Fitting an antibody Fv to an acyl-CoA thioester hydrolase

A protein surface rich in charged side chains is already well solvated, so a binder must compensate for the water it displaces. This site on an acyl-CoA thioester hydrolase from Hyphomicrobiales poses that problem, mixing basic, acidic and nonpolar residues across strands, loops and helix.

Target sequence: MSGLVTFVGVAHPWMCDVMGHMNVRHYAAMFDDASFQLLGHIAGKIPDAGFGWADMRSTTEYKREVQAGDLLTIRSHVVKIGRSSLTFRQTMVGSLDGELRAVNETTTVHFDQVARRSMPLEPEMRVRAEQLLAE

Starting Fv: VH: DVQLVESGGGLVQPGGSLRLSCTVSGITYRSNAITWVRQAPGKGLEYIGYITNSGSTRYADSVKGRFTISKDTSKNTVYLQMNSLRAEDTAVYYCARDRRALSALDLWGQGTLVTVSS VL: DIQMTQSPSTLSASVGDRVTITCQSSQNNNDDGSVSWYQQKPGKAPKLLIYWDKTLQSGVPSRFSGSGSGTEFTLTISSLQPDDFATYYCAGREFGKPITFGQGTKLEIK

Predicted complex (target, then binder):
Amino acid sequence: MSGLVTFVGVAHPWMCDVMGHMNVRHYAAMFDDASFQLLGHIAGKIPDAGFGWADMRSTTEYKREVQAGDLLTIRSHVVKIGRSSLTFRQTMVGSLDGELRAVNETTTVHFDQVARRSMPLEPEMRVRAEQLLAE
Amino acid sequence: DVQLVESGGGLVQPGGSLRLSCTVSGITYRSNAITWVRQAPGKGLEYIGYITNSGSTRYADSVKGRFTISKDTSKNTVYLQMNSLRAEDTAVYYCARDRRALSALDLWGQGTLVTVSS
Amino acid sequence: DIQMTQSPSTLSASVGDRVTITCQSSQNNNDDGSVSWYQQKPGKAPKLLIYWDKTLQSGVPSRFSGSGSGTEFTLTISSLQPDDFATYYCAGREFGKPITFGQGTKLEIK
Repeated sequence: MSGLVTFVGVAHPWMCDVMGHMNVRHYAAMFDDASFQLLGHIAGKIPDAGFGWADMRSTTEYKREVQAGDLLTIRSHVVKIGRSSLTFRQTMVGSLDGELRAVNETTTVHFDQVARRSMPLEPEMRVRAEQLLAE
Repeated sequence: DVQLVESGGGLVQPGGSLRLSCTVSGITYRSNAITWVRQAPGKGLEYIGYITNSGSTRYADSVKGRFTISKDTSKNTVYLQMNSLRAEDTAVYYCARDRRALSALDLWGQGTLVTVSS
Repeated sequence: DIQMTQSPSTLSASVGDRVTITCQSSQNNNDDGSVSWYQQKPGKAPKLLIYWDKTLQSGVPSRFSGSGSGTEFTLTISSLQPDDFATYYCAGREFGKPITFGQGTKLEIK
């Protein structure tokens, strides 16, 4: 299994429609939580008034329905390291069967919140991101 | 400390074959590649090809089809198999650690000389 | 692939001089593109000096600096030392793609 475990959770019945399938807004919320875990690991700190991450693009592919009661695991890995940006891929699987449910790929930018512009990744962020690169 | 040591250079006739080795010692980052670079006498540096930890390879057009890069992870060794050698392949061959986070070659071996001559 | 054109091919200078070496890339760098700089002494392997255009590699003296954007990149040595007489190469790269070297600049003692 490649990638850092960035989310573990349950598809509760209240997240699901009348057919028992998890609504897409909950996939988005779970991927967002996973991204916070990944970026926190890479940055070694959480965003503050001076820096943050600004998502530039996020794409989700839904491969298989998530049923009410399903146990879910997201693993995240880095696919590209730019001057100021990171692109990462997040894979949601069933925790018990390992079968793919959805894949998210997001490009985010290291962001100076005071100046309101991008800024280069710090050297330590590059080292930690490199350790999470997919082969 | 990480060190790279090339070996296997020597004299070979045109049309011949030679296999170079690059032995990696010390701790290697999981996502690093090994890149081969050559330097003809009195000339500049020329990229040849690379191999990633997963075994993916890329080659310069000048050697594509003639050179093959492989690895033996049990021996921490990367190989450059050179076939159909030509006089213009005469060079010092370096292996280098290709740090994807730096987008640069941060550690180089000492090089091994390959001479292709009748 | 990026092509890197380096100038001058040879540069003569004295100890204490400020020297500048220039590289032109064949295409505008974007967030993925980077320039790195290498020093090579006769009979030795190249040594990385600068990566991501201007970030100094660990252990490299602060008299070395990189700058540039777009298609033009420079290596500057602020006060030349005897140990700095060598050949210098720039290299261009997009993430995940092959590295491409400039032709080199031989820095000679005047």

All structures here are computed, as is every judgment of whether a change strengthens, weakens or preserves binding; nothing is measured. Binder residues are marked HC (heavy chain) or LC (light chain) and numbered sequentially along each chain, while unmarked residues belong to the target. Each variant is made from and compared with the reference, the best design so far.

1. LC F95W enlarges a CDR-L3 ring that rests against target Lys80 and Ile81. The variant is predicted to bind more avidly than the starting design and becomes the reference. The indole keeps both contacts, reaches Leu133 and hydrogen-bonds to the Val79 backbone. Its broader face and NH donor probably outweigh the hydrogen bonds that the HC loses to Glu130, Ala134 and Glu135.

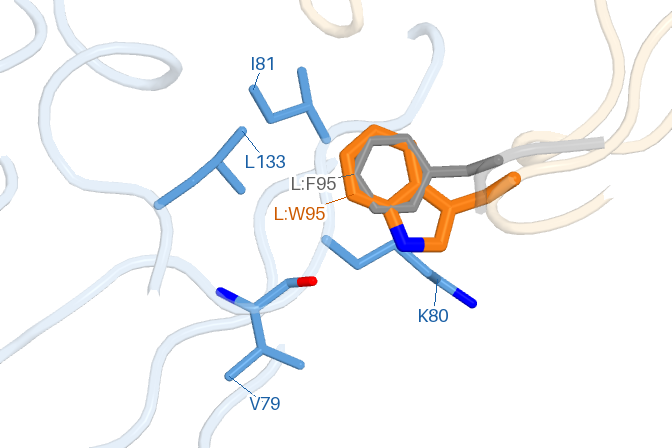
LC F95W beside Val79, Lys80, Ile81 and Leu133, with the old side chain gray, the new one orange and target residues blue. Each close-up shows one of several predicted models, with close polar atoms joined by dashes; the discussion ignores those that don't recur across predictions.

2. LC W52Q and LC W95Y replace two tryptophans, the first lying against Gly82, Arg83 and Arg126, the second touching Val79, Lys80, Ile81 and Leu133. According to the prediction, this variant binds worse than the reference. The pose shifts, with LC Gln52 hydrogen-bonding to Arg126 and the Ile81 backbone, and LC Tyr95 to Arg89. These bonds may not repay the lost tryptophan packing, although either change could be responsible.

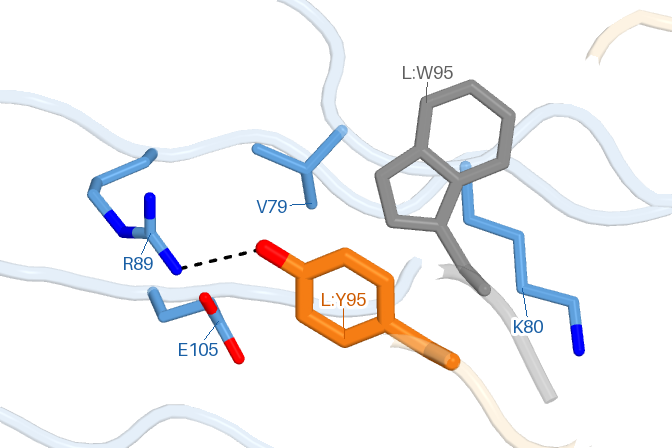
LC W95Y near Val79, Lys80, Arg89 and Glu105, with the old binder laid onto the new pose.

3. LC D31E lengthens a CDR-L1 aspartate that touches Gly82 and hydrogen-bonds to Ser85 and the backbone of Arg83 and Ser84. Per the model, the change probably leaves affinity about the same, and the aspartate stays. Glutamate preserves those bonds and adds others to Ser84 and Ser85, suggesting that this loop accepts a carboxylate at either length.

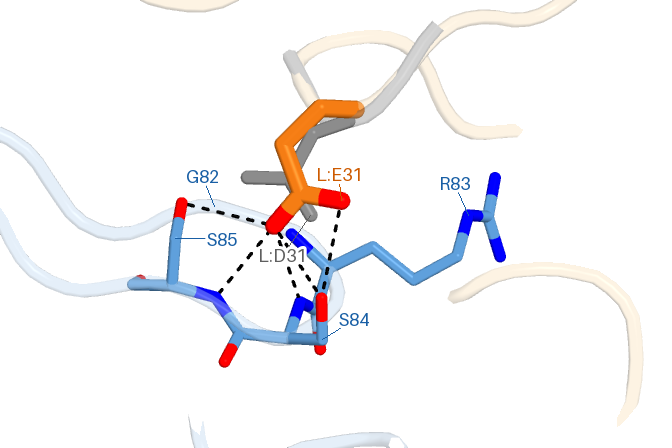
LC D31E with Gly82, Arg83, Ser84 and Ser85.

4. HC T52S and HC S103R alter residues that make no persistent target contact in the reference. With both changes, the complex is expected to be more stable, and both are carried forward. HC Ser52 hydrogen-bonds to Glu135 and HC Arg103 to the Ile81 backbone, while HC Ala101 gains contact with Ile81. The long arginine plausibly spans a gap that serine cannot, but its share of the gain is not isolated.

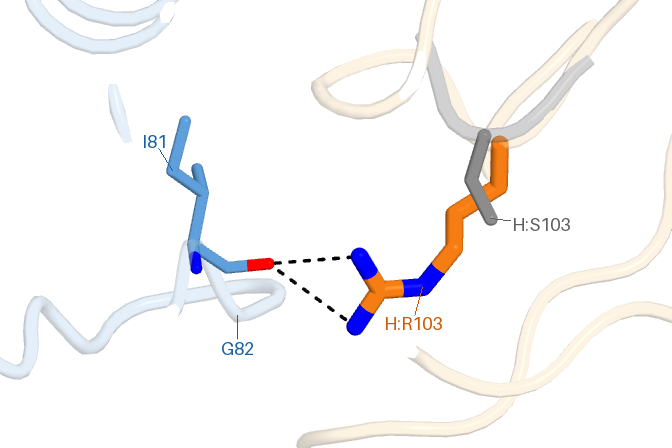
HC S103R with Ile81 and Gly82.

5. HC S54K, HC R100K and HC A101D come together. In the reference, HC Ser54 touches Glu135, HC Arg100 forms a salt bridge with it, and HC Ala101 nestles among Ile81, Arg126 and Glu130. The variant is predicted to bind far less avidly. HC Lys54 bonds to the Ala134 backbone, but the salt bridges from HC positions 99 and 100 disappear. HC Asp101 sits close to Glu130, making repulsion between carboxylates a likely contributor.

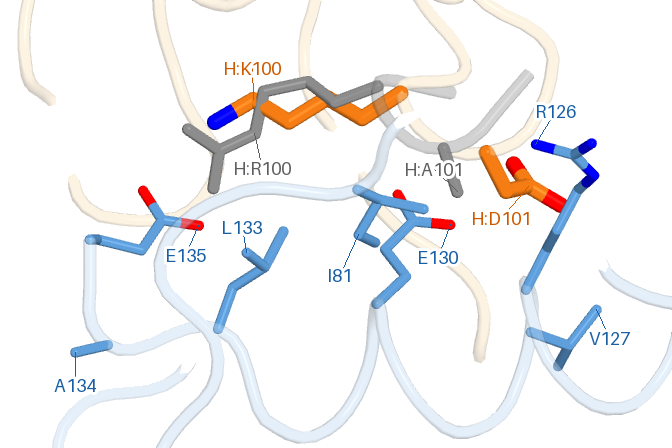
HC A101D and HC R100K among target residues including Arg126, Glu130, Leu133 and Glu135.

6. HC R99G, HC A101S and HC L102I remodel CDR-H3. The arginine pairs with Glu130, the alanine touches Ile81, Arg126 and Glu130, and the leucine only grazes Arg126. According to the prediction, the variant binds worse than the reference. HC Ser101 keeps the alanine's neighbors and hydrogen-bonds to Arg126 and Glu130, while HC Ile102 remains peripheral. The salt bridge, which glycine cannot make, seems the likeliest cost.

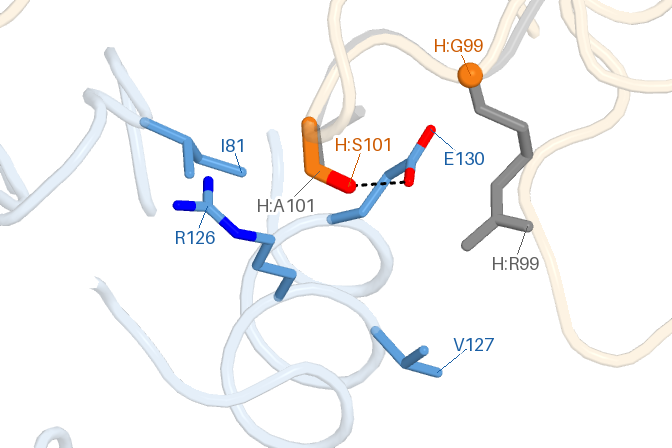
HC A101S and HC R99G with Ile81, Arg126, Val127 and Glu130.

7. LC D31H and LC D32K replace adjacent aspartates, one bonded to the segment from Arg83 to Ser85 and the other paired with Lys80. Per the model, the pair probably lowers affinity sharply. The variant cannot be placed reliably on the target, so its contacts are unknown. Removing both acids and adding a lysine presumably suits this basic patch poorly.

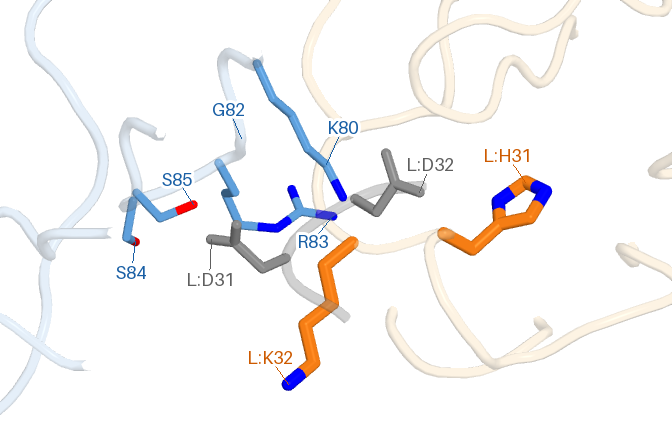
LC D31H and LC D32K near Lys80 and Gly82 through Ser85, with the variant laid onto the earlier pose.

8. HC R99S changes only the arginine that lies along Glu130 and pairs with its charge. With serine here, the complex is expected to be far less stable. The short side chain scarcely reaches Glu130, and HC Ala101 loses its Ile81 contact and its backbone hydrogen bond to Glu130. The arginine thus appears both to supply a salt bridge and to help seat CDR-H3.

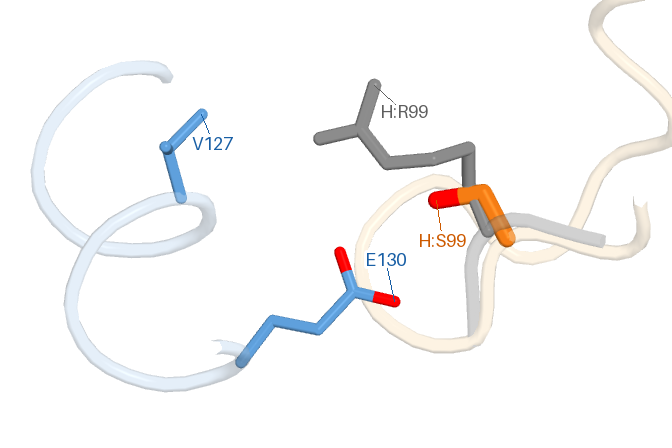
HC R99S with Val127 and Glu130.

9. HC R100Q is combined with LC N29K and LC G33F. The arginine forms a salt bridge with Glu135, and both LC residues hydrogen-bond to Arg83 through their backbones. The variant is predicted to bind more avidly and becomes the reference. HC Gln100 has no lasting contact, LC Phe33 keeps the backbone bond, and LC Lys29 lies against Arg83 despite their like charges. These contacts do not explain the gain, but they suggest that the lost salt bridge is dispensable.

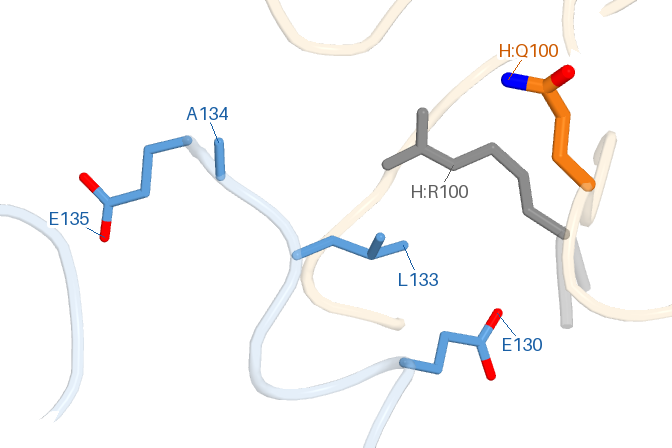
HC R100Q with Glu130, Leu133, Ala134 and Glu135.

10. HC R103S, LC D31N and LC D53Y replace, respectively, the arginine bonded to the Ile81 backbone, the aspartate holding Arg83 through Ser85, and an aspartate paired with Arg83. According to the prediction, the variant binds far worse than the reference. The serine makes no stable contact, the asparagine merely brushes Arg83, and the tyrosine leans on Arg83 without balancing its charge. Since asparagine resembles aspartate in shape, its lost bonds hint that charge matters at LC position 31, though all three changes may contribute.

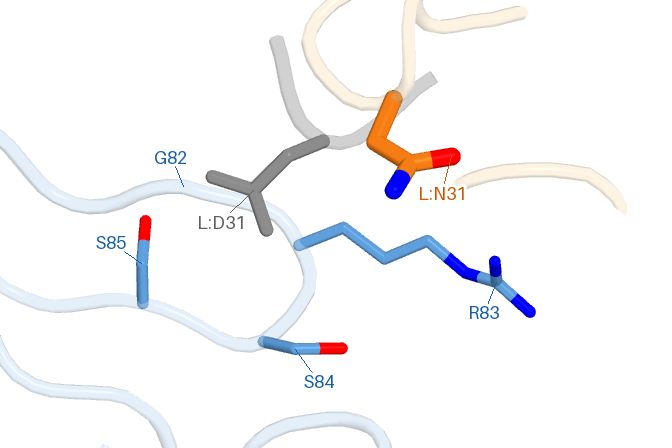
LC D31N with Gly82, Arg83, Ser84 and Ser85.

11. LC P98G replaces a CDR-L3 proline that has no sustained contact with the target. Per the model, the change probably does not alter affinity, and it is not kept. Glycine makes no such contact either, so any added flexibility seems to matter little to the interface.

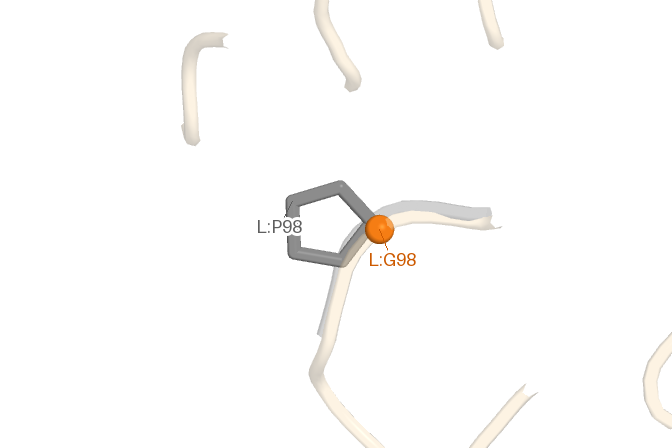
LC P98G, with no target residue close enough to draw.

12. HC R30Y accompanies LC K29R and LC D32S. HC Arg30 pairs with Glu135, touches Gln131 and bonds to the Leu133 backbone; LC Lys29 adjoins Arg83; LC Asp32 pairs with Lys80. With these changes, the complex is expected to be about as stable as before, and the reference stands. HC Tyr30 rests on Glu130, LC Arg29 stays beside Arg83, and LC Ser32 hydrogen-bonds to Lys80. The lost salt bridges may be worth little, or the new contacts may offset them.

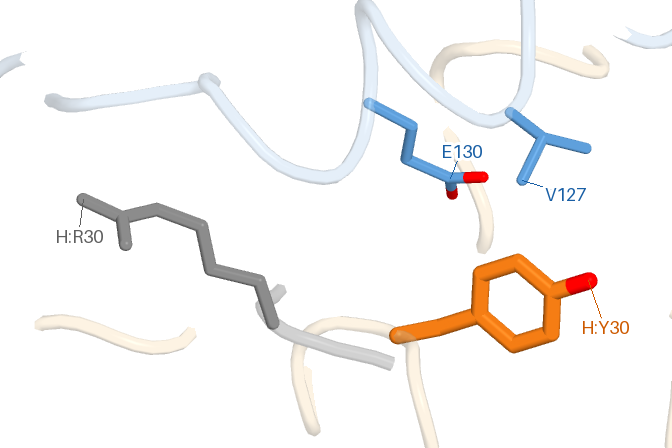
HC R30Y near Val127 and Glu130, with the old binder laid onto the new pose.

13. HC A101V enlarges an alanine that now touches only Glu130. The variant is predicted to bind less avidly than the reference. Valine reaches Ile81 and Arg126 as well, so the contacts alone do not account for the decline. Its branched side chain may crowd the site or strain the loop.

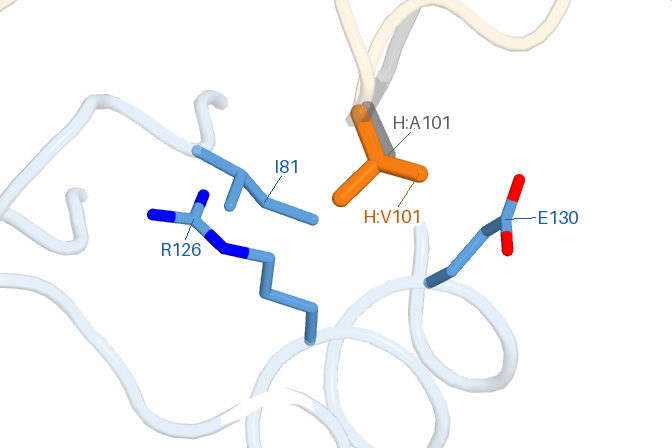
HC A101V with Ile81, Arg126 and Glu130.

14. HC R99L, LC D31S and LC D53N put neutral residues in place of the charged partners of Glu130, the Arg83 to Ser85 segment and the Arg83 side chain, respectively. Per the model, they probably lower affinity greatly. The pose shifts, the leucine hardly meets Glu130, and neither new LC residue holds the target. Losing charged anchors on both chains is the likely cause.

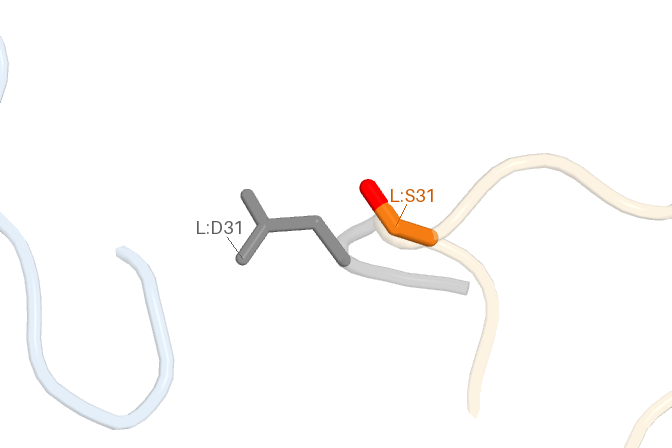
LC D31S, with the old binder laid onto the new pose and no target residue close enough to draw.

The best design overall is variant 9, which is predicted to bind far better than the start and has a confidently modelled interface. It carries HC T52S, R100Q and S103R together with LC N29K, G33F and F95W.

Final Fv: VH: DVQLVESGGGLVQPGGSLRLSCTVSGITYRSNAITWVRQAPGKGLEYIGYISNSGSTRYADSVKGRFTISKDTSKNTVYLQMNSLRAEDTAVYYCARDRQALRALDLWGQGTLVTVSS VL: DIQMTQSPSTLSASVGDRVTITCQSSQNKNDDFSVSWYQQKPGKAPKLLIYWDKTLQSGVPSRFSGSGSGTEFTLTISSLQPDDFATYYCAGREWGKPITFGQGTKLEIK

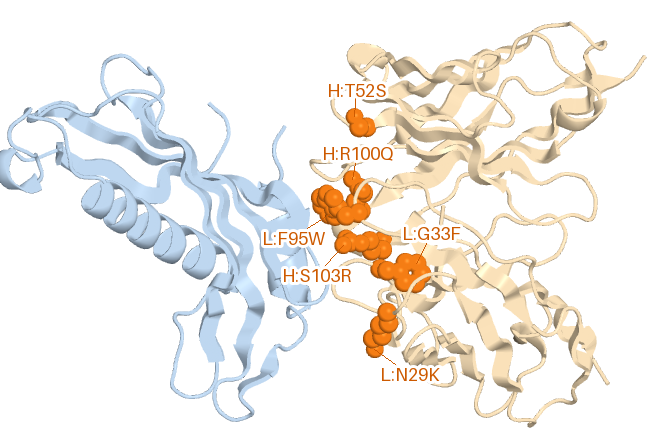
The final complex, with the target pale blue, the binder pale orange and side chains that differ from the start as orange spheres.

The predictions favor a binder that matches the charges on both sides of this site and covers the nonpolar residues between them. Single changes support arginine at HC 99 opposite Glu130, a small alanine at HC 101, and tryptophan at LC 95 over Lys80, Ile81 and Leu133. At LC 31, either aspartate or glutamate serves the segment from Arg83 to Ser85. Combined changes give less direct support to arginine at HC 103 for the Ile81 backbone, and to tryptophan at LC 52 and aspartate at LC 53 around Arg83.

The salt bridges to Glu135 and Lys80 appear more negotiable. The predictions disfavor neutral replacements at HC 99, added bulk or negative charge at HC 101, and combinations that remove the LC 31 carboxylate. They also caution against choosing a side chain merely because it touches more of the target.